# Nanobody variants against the pyrin domain of human Pyrin and HIN domain-containing protein 1

Target sequence: MANNYKKIVLLKGLEVINDYHFRIVKSLLSNDLKLNPKMKEEYDKIQIADLMEEKFPGDAGLGKLIEFFKEIPTLGDLAETLKREKLK

Starting nanobody, numbered sequentially along the chain: EVQLVESGGGLVQPGGSLTLSCAASGFIFGDHLEAWYRQAPGKKRELVAGIDSDGILFYMDSVKGRFTISRDNAKNSVYLQMNSLRAEDTAVYYCATFLTIDGPLKAVWGQGTLVTVSS

Predicted starting complex, target first:
Amino acid sequence: MANNYKKIVLLKGLEVINDYHFRIVKSLLSNDLKLNPKMKEEYDKIQIADLMEEKFPGDAGLGKLIEFFKEIPTLGDLAETLKREKLK
Amino acid sequence: EVQLVESGGGLVQPGGSLTLSCAASGFIFGDHLEAWYRQAPGKKRELVAGIDSDGILFYMDSVKGRFTISRDNAKNSVYLQMNSLRAEDTAVYYCATFLTIDGPLKAVWGQGTLVTVSS
């Protein structure tokens, strides 16, 4: 119950964005997730969500997506949607 | 005082070429994601091309094979080589970097350079 944020990260965040935005998101997460170039090229949205659950405590991974989507053009509405999901 | 300054825009005929440049001051390229975006009149700003800290390149589908992004860390600059230009490439082109130094992610934008492809 309390820590179901991987599902929100994957289904309401990562799965909603297109391939270009996903490539940007992987690049922005590279230091936090320790992504080498091969992982950045090969990891899909599910594998990234798995790593985010492993590396970020509680809702911090969802917080990262909200932070990124606020700064990326056209993703501001999605950032607001994720903020609402986080507050539930 | 982090600044990005774009240059190289202009008027060009369909099928022509331009090279855009983006010079940074106040920080050093290479450890961050650098990208070119564009905004046509009446449209939303869209990603054109990007290069990340490991040199991995990405492009929107409509520019693949025609545009090439590159970075010269010694000159603290990012470039966009645009070939085979089409009328739909007409837009203001923006250089951006995404910084996470000591806080939440922050996008830094240049003032933009206009590319007009006359049809």
């Amino acid at each position: 119950m309390a820590n179901n944020y991987k599902k929100i990260v994957l289904l309401k965040g990562l799965e909603v964005i297109n391939d270009y935005h996903f490539r940007i998101v992987k690049s922005l997460l590279s230091n936090d997730l320790k992504l080498n170039p091969k992982m950045k090229e090969e990891y899909d949205k599910i594998q990234i969500a798995d790593l985010m659950e492993e590396k970020f405590p509680g809702d911090a991974g969802l917080g990262k997506l909200i932070e990124f989507f606020k700064e990326i053009p056209t993703l501001g509405d999605l950032a607001e949607t994720l903020k609402r999901e986080k507050l539930k | 005082e982090v600044q990005l300054v774009e240059s190289g825009g202009g008027l060009v005929q369909p099928g022509g070429s331009l090279t855009l440049s983006c010079a940074a001051s106040g920080f050093i390229f290479g450890d961050h994601l650098e990208a070119w975006y564009r905004q046509a009149p009446g449209k939303k700003r869209e990603l054109v091309a990007g290069i990340d800290s490991d040199g991995i390149l990405f492009y929107m589908d409509s520019v693949k094979g025609r545009f090439t992004i590159s970075r010269d860390n010694a000159k603290n600059s990012v470039y966009l080589q645009m070939n085979s230009l089409r009328a739909e490439d007409t837009a203001v082109y923006y250089c951006a970097t995404f910084l996470t130094i000591d806080g939440p992610l922050k996008a830094v934008w240049g003032q933009g350079t206009l590319v007009t492809v006359s049809s």

All structures and binding outcomes described here were computed, and none was measured.

## CDR2 and the target helices

The first mutant carried I56M, at a CDR2 position where isoleucine lay against target P37 and K40. Predicted affinity was slightly higher, and this became the working design. Methionine kept both contacts and reached target E41, while binder D52 gained a hydrogen bond to target S27. The longer, more flexible side chain probably followed this surface a little more closely.

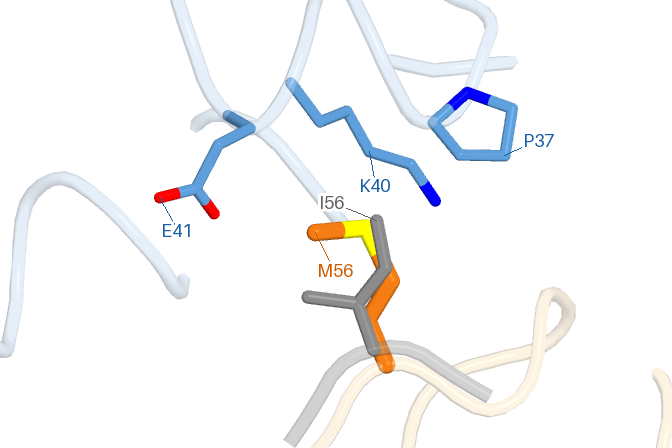
I56M beside target P37, K40 and E41, with the old side chain in gray, the new one in orange and target residues in blue. Dashes in these pictures mark polar contacts in a single prediction; the text follows the consensus of the predictions, so the two can differ.

The next mutant paired E34T in CDR1 with F58I in CDR2. E34 had no steady contact with the target, and F58 rested on target R23 and I24. Computed binding went up sharply, and both changes were carried forward. I58 added target Y20 to those contacts, the binder's L57 backbone formed a hydrogen bond to target R23, and binder F98 met target L28. Binder M56 traded target P37 for R23. A compact aliphatic group may have fitted this helix better than a ring, but removing the charge at 34 could also have helped indirectly, so neither change could be credited alone.

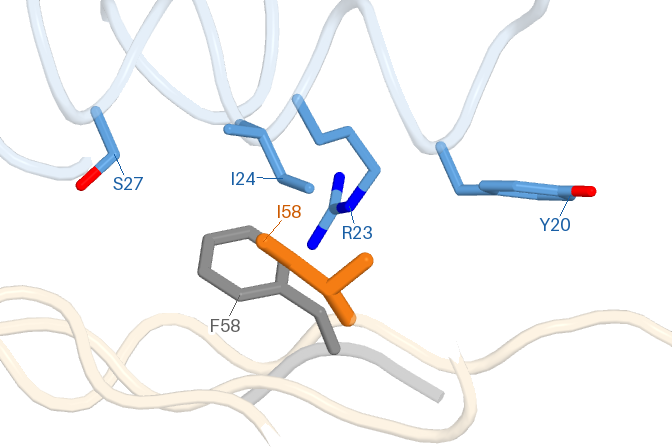
F58I with target Y20, R23, I24 and S27.

## Backbone contacts and packing in CDR2 and CDR3

L57H and A107N altered two residues that made hydrogen bonds through their backbones, L57 to target R23 and A107 to target E71. The pair was predicted to be harmless but no improvement, and the working design stayed as it was. Both bonds survived, and N107 added one to the backbone of target E71. Backbone bonding depends little on the side chain, and the extra bond may only have repaid the cost of displacing water.

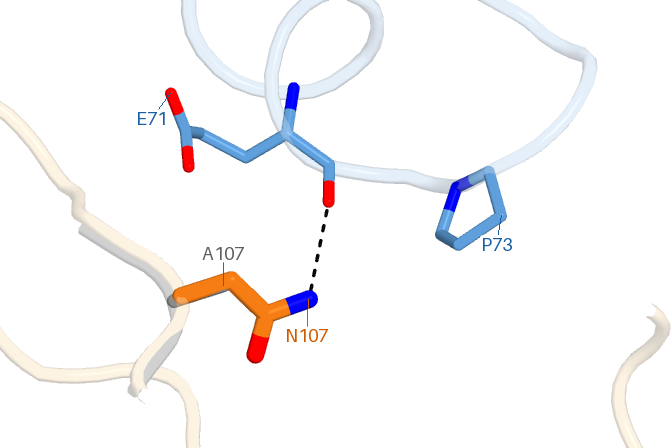
A107N near target E71 and P73.

L57E was then combined with L105K. The L57 backbone bonded to target R23, while L105 in CDR3 sat against target L28, E67 and F68, with a backbone hydrogen bond to E67. Predicted affinity was lower, and the changes were dropped. Both backbone bonds persisted and binder K106 settled against target E71, but K105 no longer packed against target E67. Placing a charge beside the hydrophobic target L28 and F68 was a likely cost, though E57 may have contributed.

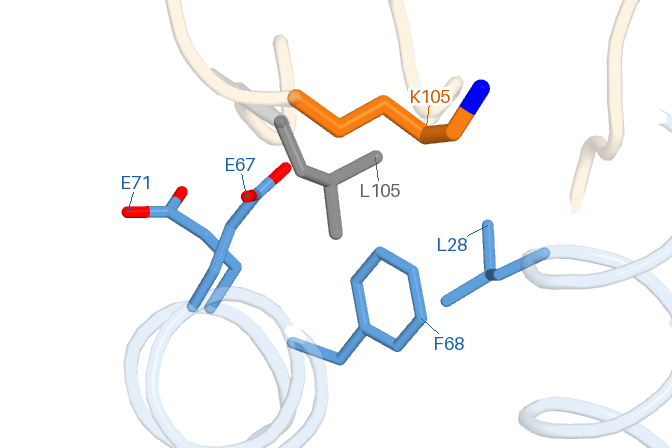
L105K among target L28, E67, F68 and E71.

Another mutant brought together M56T, I58L and P104R. On the target, M56 had touched R23, S27 and K40, I58 had covered Y20, R23 and I24, and P104 had leaned on E67. This set was inferior by the score and was not kept. T56 exchanged its packing for a hydrogen bond to target K40, L58 lost target Y20, and neighboring CDR2 contacts fell away, including the L57 backbone bond. Binder R104 and K64 also approached like charges, target K70 and R23 respectively. Threonine may have been too short to keep CDR2 seated, although its effect was not isolated.

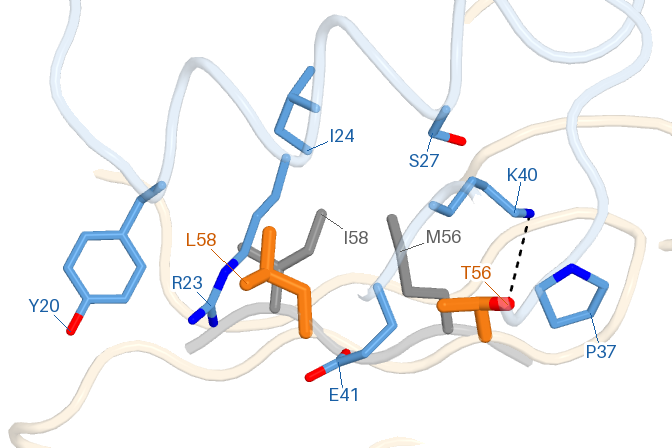
I58L and M56T with target residues including Y20, R23, I24, S27 and K40.

L57Q and P104V followed, at the positions that supplied a backbone bond to target R23 and packing against target E67. Computed binding was essentially unchanged, so the working design stood. Q57 retained the bond and V104 the packing, though binder R45 slipped off target P73. Neither leucine nor proline appeared essential at these sites.

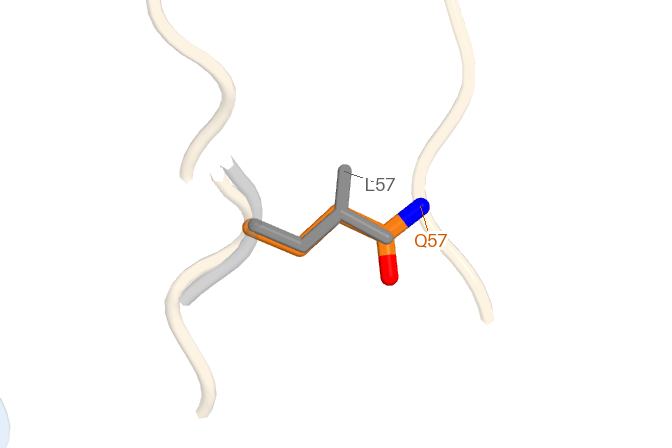
L57Q, with no target residue close enough to be drawn.

I58L, F98Y and P104S were tried together. I58 had contacted target Y20, R23 and I24, F98 target L28 and E71, and P104 target E67. The mutant was about level with the working design by the score and was not adopted. L58 held the same partners, Y98 also reached target I72, and S104 only grazed target E67. Elsewhere, binder M56 left target R23 and K40, the L57 backbone bond disappeared, and binder K106 neared the like charge of target K70. Small gains and losses may have cancelled.

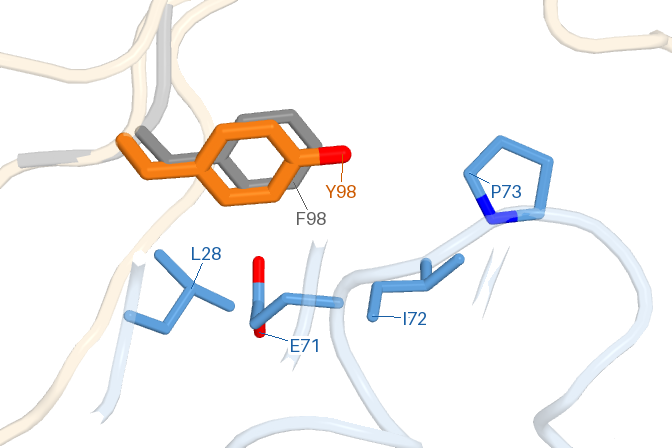
F98Y beside target L28, E71, I72 and P73.

The single change K106V replaced a CDR3 lysine that only brushed target E71. It was predicted to be neutral and was not taken up. Valine made equally little contact, suggesting that this side chain lay too far toward the rim for its charge to matter much.

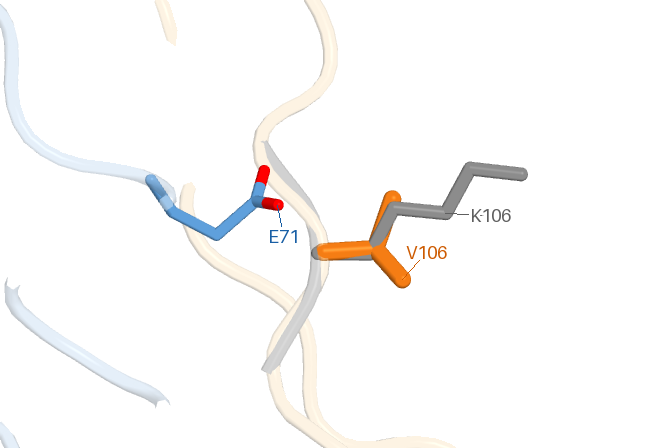
K106V next to target E71.

## The target surface around Y20, R23 and I24

One mutant combined I58D, Y59L and P104N. I58 had lain across target Y20, R23 and I24, Y59 had skimmed target Y20, and P104 had rested on target E67. Computed binding went down steeply, and all three changes were discarded. D58 formed a salt bridge with target R23 but gave up Y20 and I24, while L59 and N104 made only glancing contact. Binder L57 gained packing on target R23 and I24, whereas binder M56 and K44 lost contacts. The salt bridge probably could not make up for lost hydrophobic cover and the cost of stripping water from aspartate, though the other changes may have shared the blame.

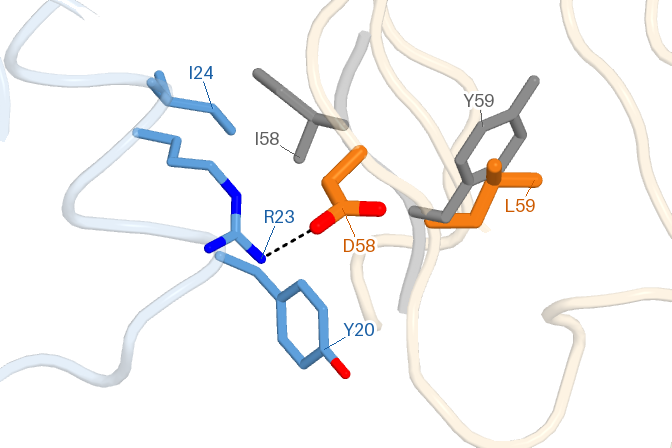
I58D and Y59L facing target Y20, R23 and I24.

I58L was next made alone, replacing the isoleucine that spanned target Y20, R23 and I24. Predicted affinity was about the same, and isoleucine stayed. Leucine touched all three residues, although binder M56 withdrew from target R23 and K40 and the L57 backbone bond was lost. Aliphatic cover of this patch seemed to matter more than the exact branching or those neighboring contacts. This also made I58L an unlikely sole cause of the earlier decline with M56T and P104R.

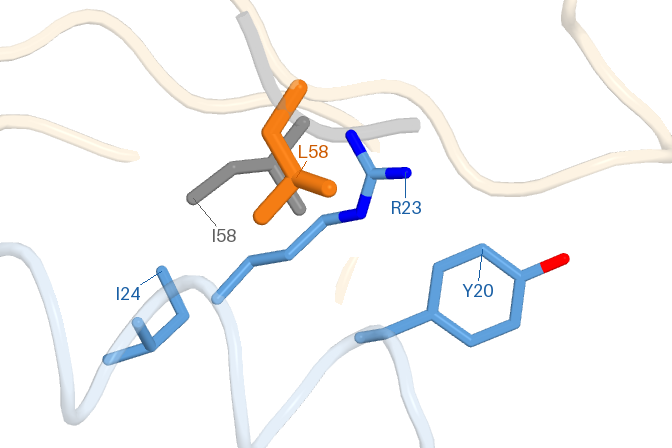
I58L against target Y20, R23 and I24.

## Loop contacts on both sides of target L28

D54Y was paired with L105R. D54 in CDR2 had touched target P37 and formed a salt bridge with target K40, and L105 had nestled against target L28, E67 and F68. The pair was expected to reduce affinity greatly and was set aside. Y54 preserved the packing but could not form the salt bridge. R105 kept leucine's contacts and added a hydrogen bond to the backbone of target L28. The missing charge pair and the new charge on a hydrophobic patch were both plausible costs, which this mutant could not separate.

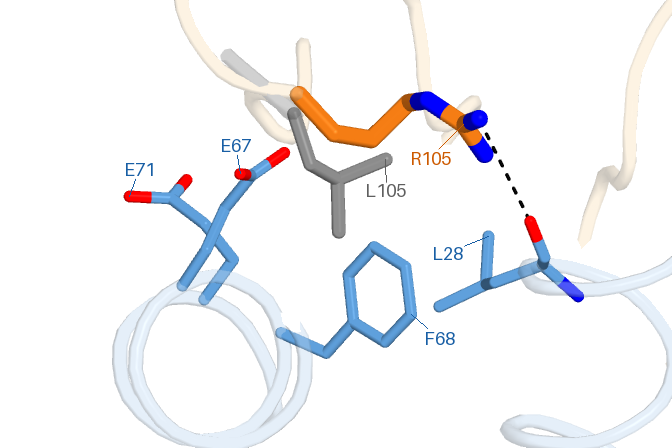
L105R with target L28, E67, F68 and E71.

Within CDR3, F98Y, D102G and P104R were combined. F98 had lain against target L28 and E71, D102 had no lasting target contact, and P104 had touched target E67. The combination was predicted to be helpful and became the working design. Y98 added packing on target I72 and a hydrogen bond to the backbone of target E71. G102 remained out of steady contact, and R104 scarcely reached target E67. The tyrosine's hydrogen bond, absent from the earlier, neutral mutant with F98Y, was one possible reason. Glycine or the loss of proline may also have let the loop settle differently, so the gain belonged to the set.

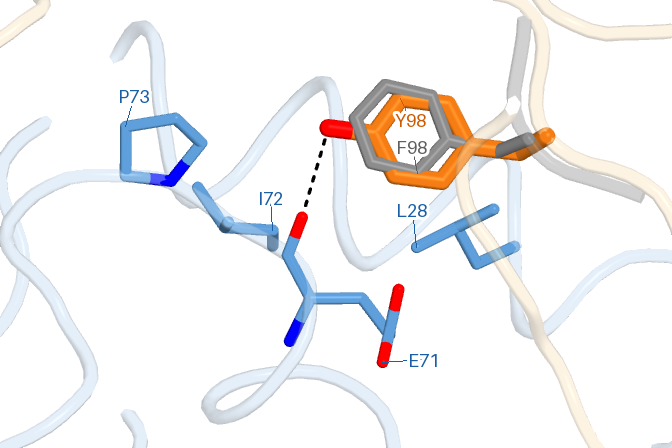
F98Y with target L28, E71, I72 and P73.

I58Q and R104K were made on that background, where I58 covered target Y20, R23 and I24 and R104 just grazed target E67. Predicted affinity was much lower, and neither change was retained. Q58 lost target Y20, binder M56 came away from target R23 and S27 while regaining P37, and binder D54 lost its packing on target K40. Since K104 kept the same charge and marginal contact, the polar amide at 58 was the likelier cause, consistent with the aspartate mutant.

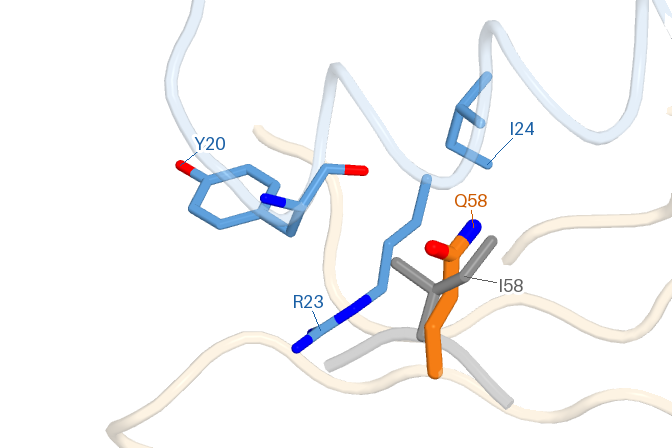
I58Q beside target Y20, R23 and I24.

Y98V, R104H and L105R were introduced together. Y98 had contacted target L28, E71 and I72 and bonded to the E71 backbone, R104 had brushed target E67, and L105 had sat against target L28, E67 and F68. The mutant was far inferior by the score, leaving the working design in place. V98 reached only target L28, and H104 remained peripheral. R105 again bonded to the backbone of target L28 but lost packing on E67, and binder L33, D54 and M56 also shed contacts. Removing the aromatic ring while adding a charge nearby probably undermined the hydrophobic core of the CDR3 contact.

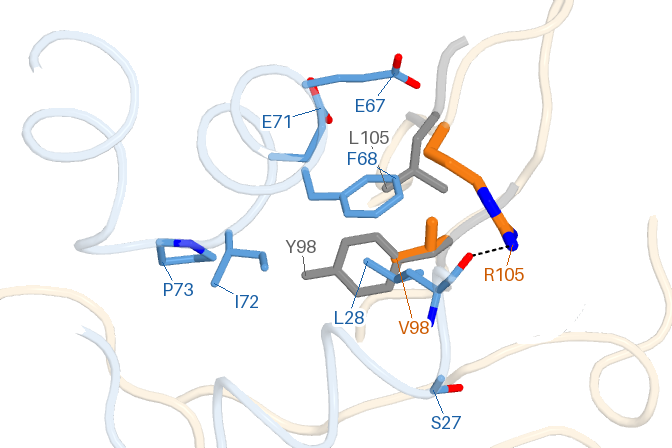
L105R and Y98V with target residues including L28, E67, F68, E71 and I72.

## The whole interface

The best design in the series carried E34T, I56M, F58I, F98Y, D102G and P104R. Its predicted affinity was far higher than that of the starting nanobody, and its interface was modelled with confidence.

Final sequence: EVQLVESGGGLVQPGGSLTLSCAASGFIFGDHLTAWYRQAPGKKRELVAGIDSDGMLIYMDSVKGRFTISRDNAKNSVYLQMNSLRAEDTAVYYCATYLTIGGRLKAVWGQGTLVTVSS

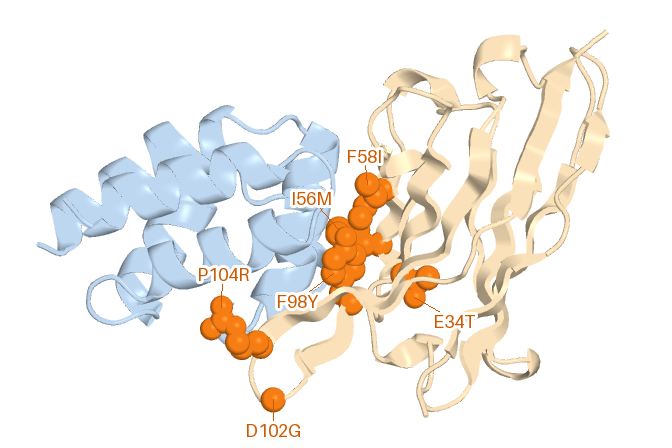
The whole final complex, with the target in pale blue, the binder in pale orange and side chains that differ from the start as orange spheres.

In CDR2, the predictions favored isoleucine or leucine at 58 over target Y20, R23 and I24, and a long, flexible methionine at 56. The acidic binder residues D52 and D54 paired with target K40. In CDR3, the predictions favored leucine at 105 against target L28 and F68, and an aromatic ring at 98, where tyrosine could bond to the backbone of target E71. Binder L33, L47 and M60 added packing along the target helix from Y20 to L28, while binder Y37, K44, R45 and W109 met the target loop at P73 and T74, though none of these was varied.

Binder positions 57, 104, 106 and 107 tolerated substitutions with little computed effect. The predictions disfavored mutants with a charged or polar residue at 58, a positive charge at 105, a short side chain at 56 or 98, or loss of the acid at 54, each seen only alongside other changes. Overall, they favored nonpolar cover of the target's hydrophobic patches, with hydrogen bonds and salt bridges added where that packing stayed intact.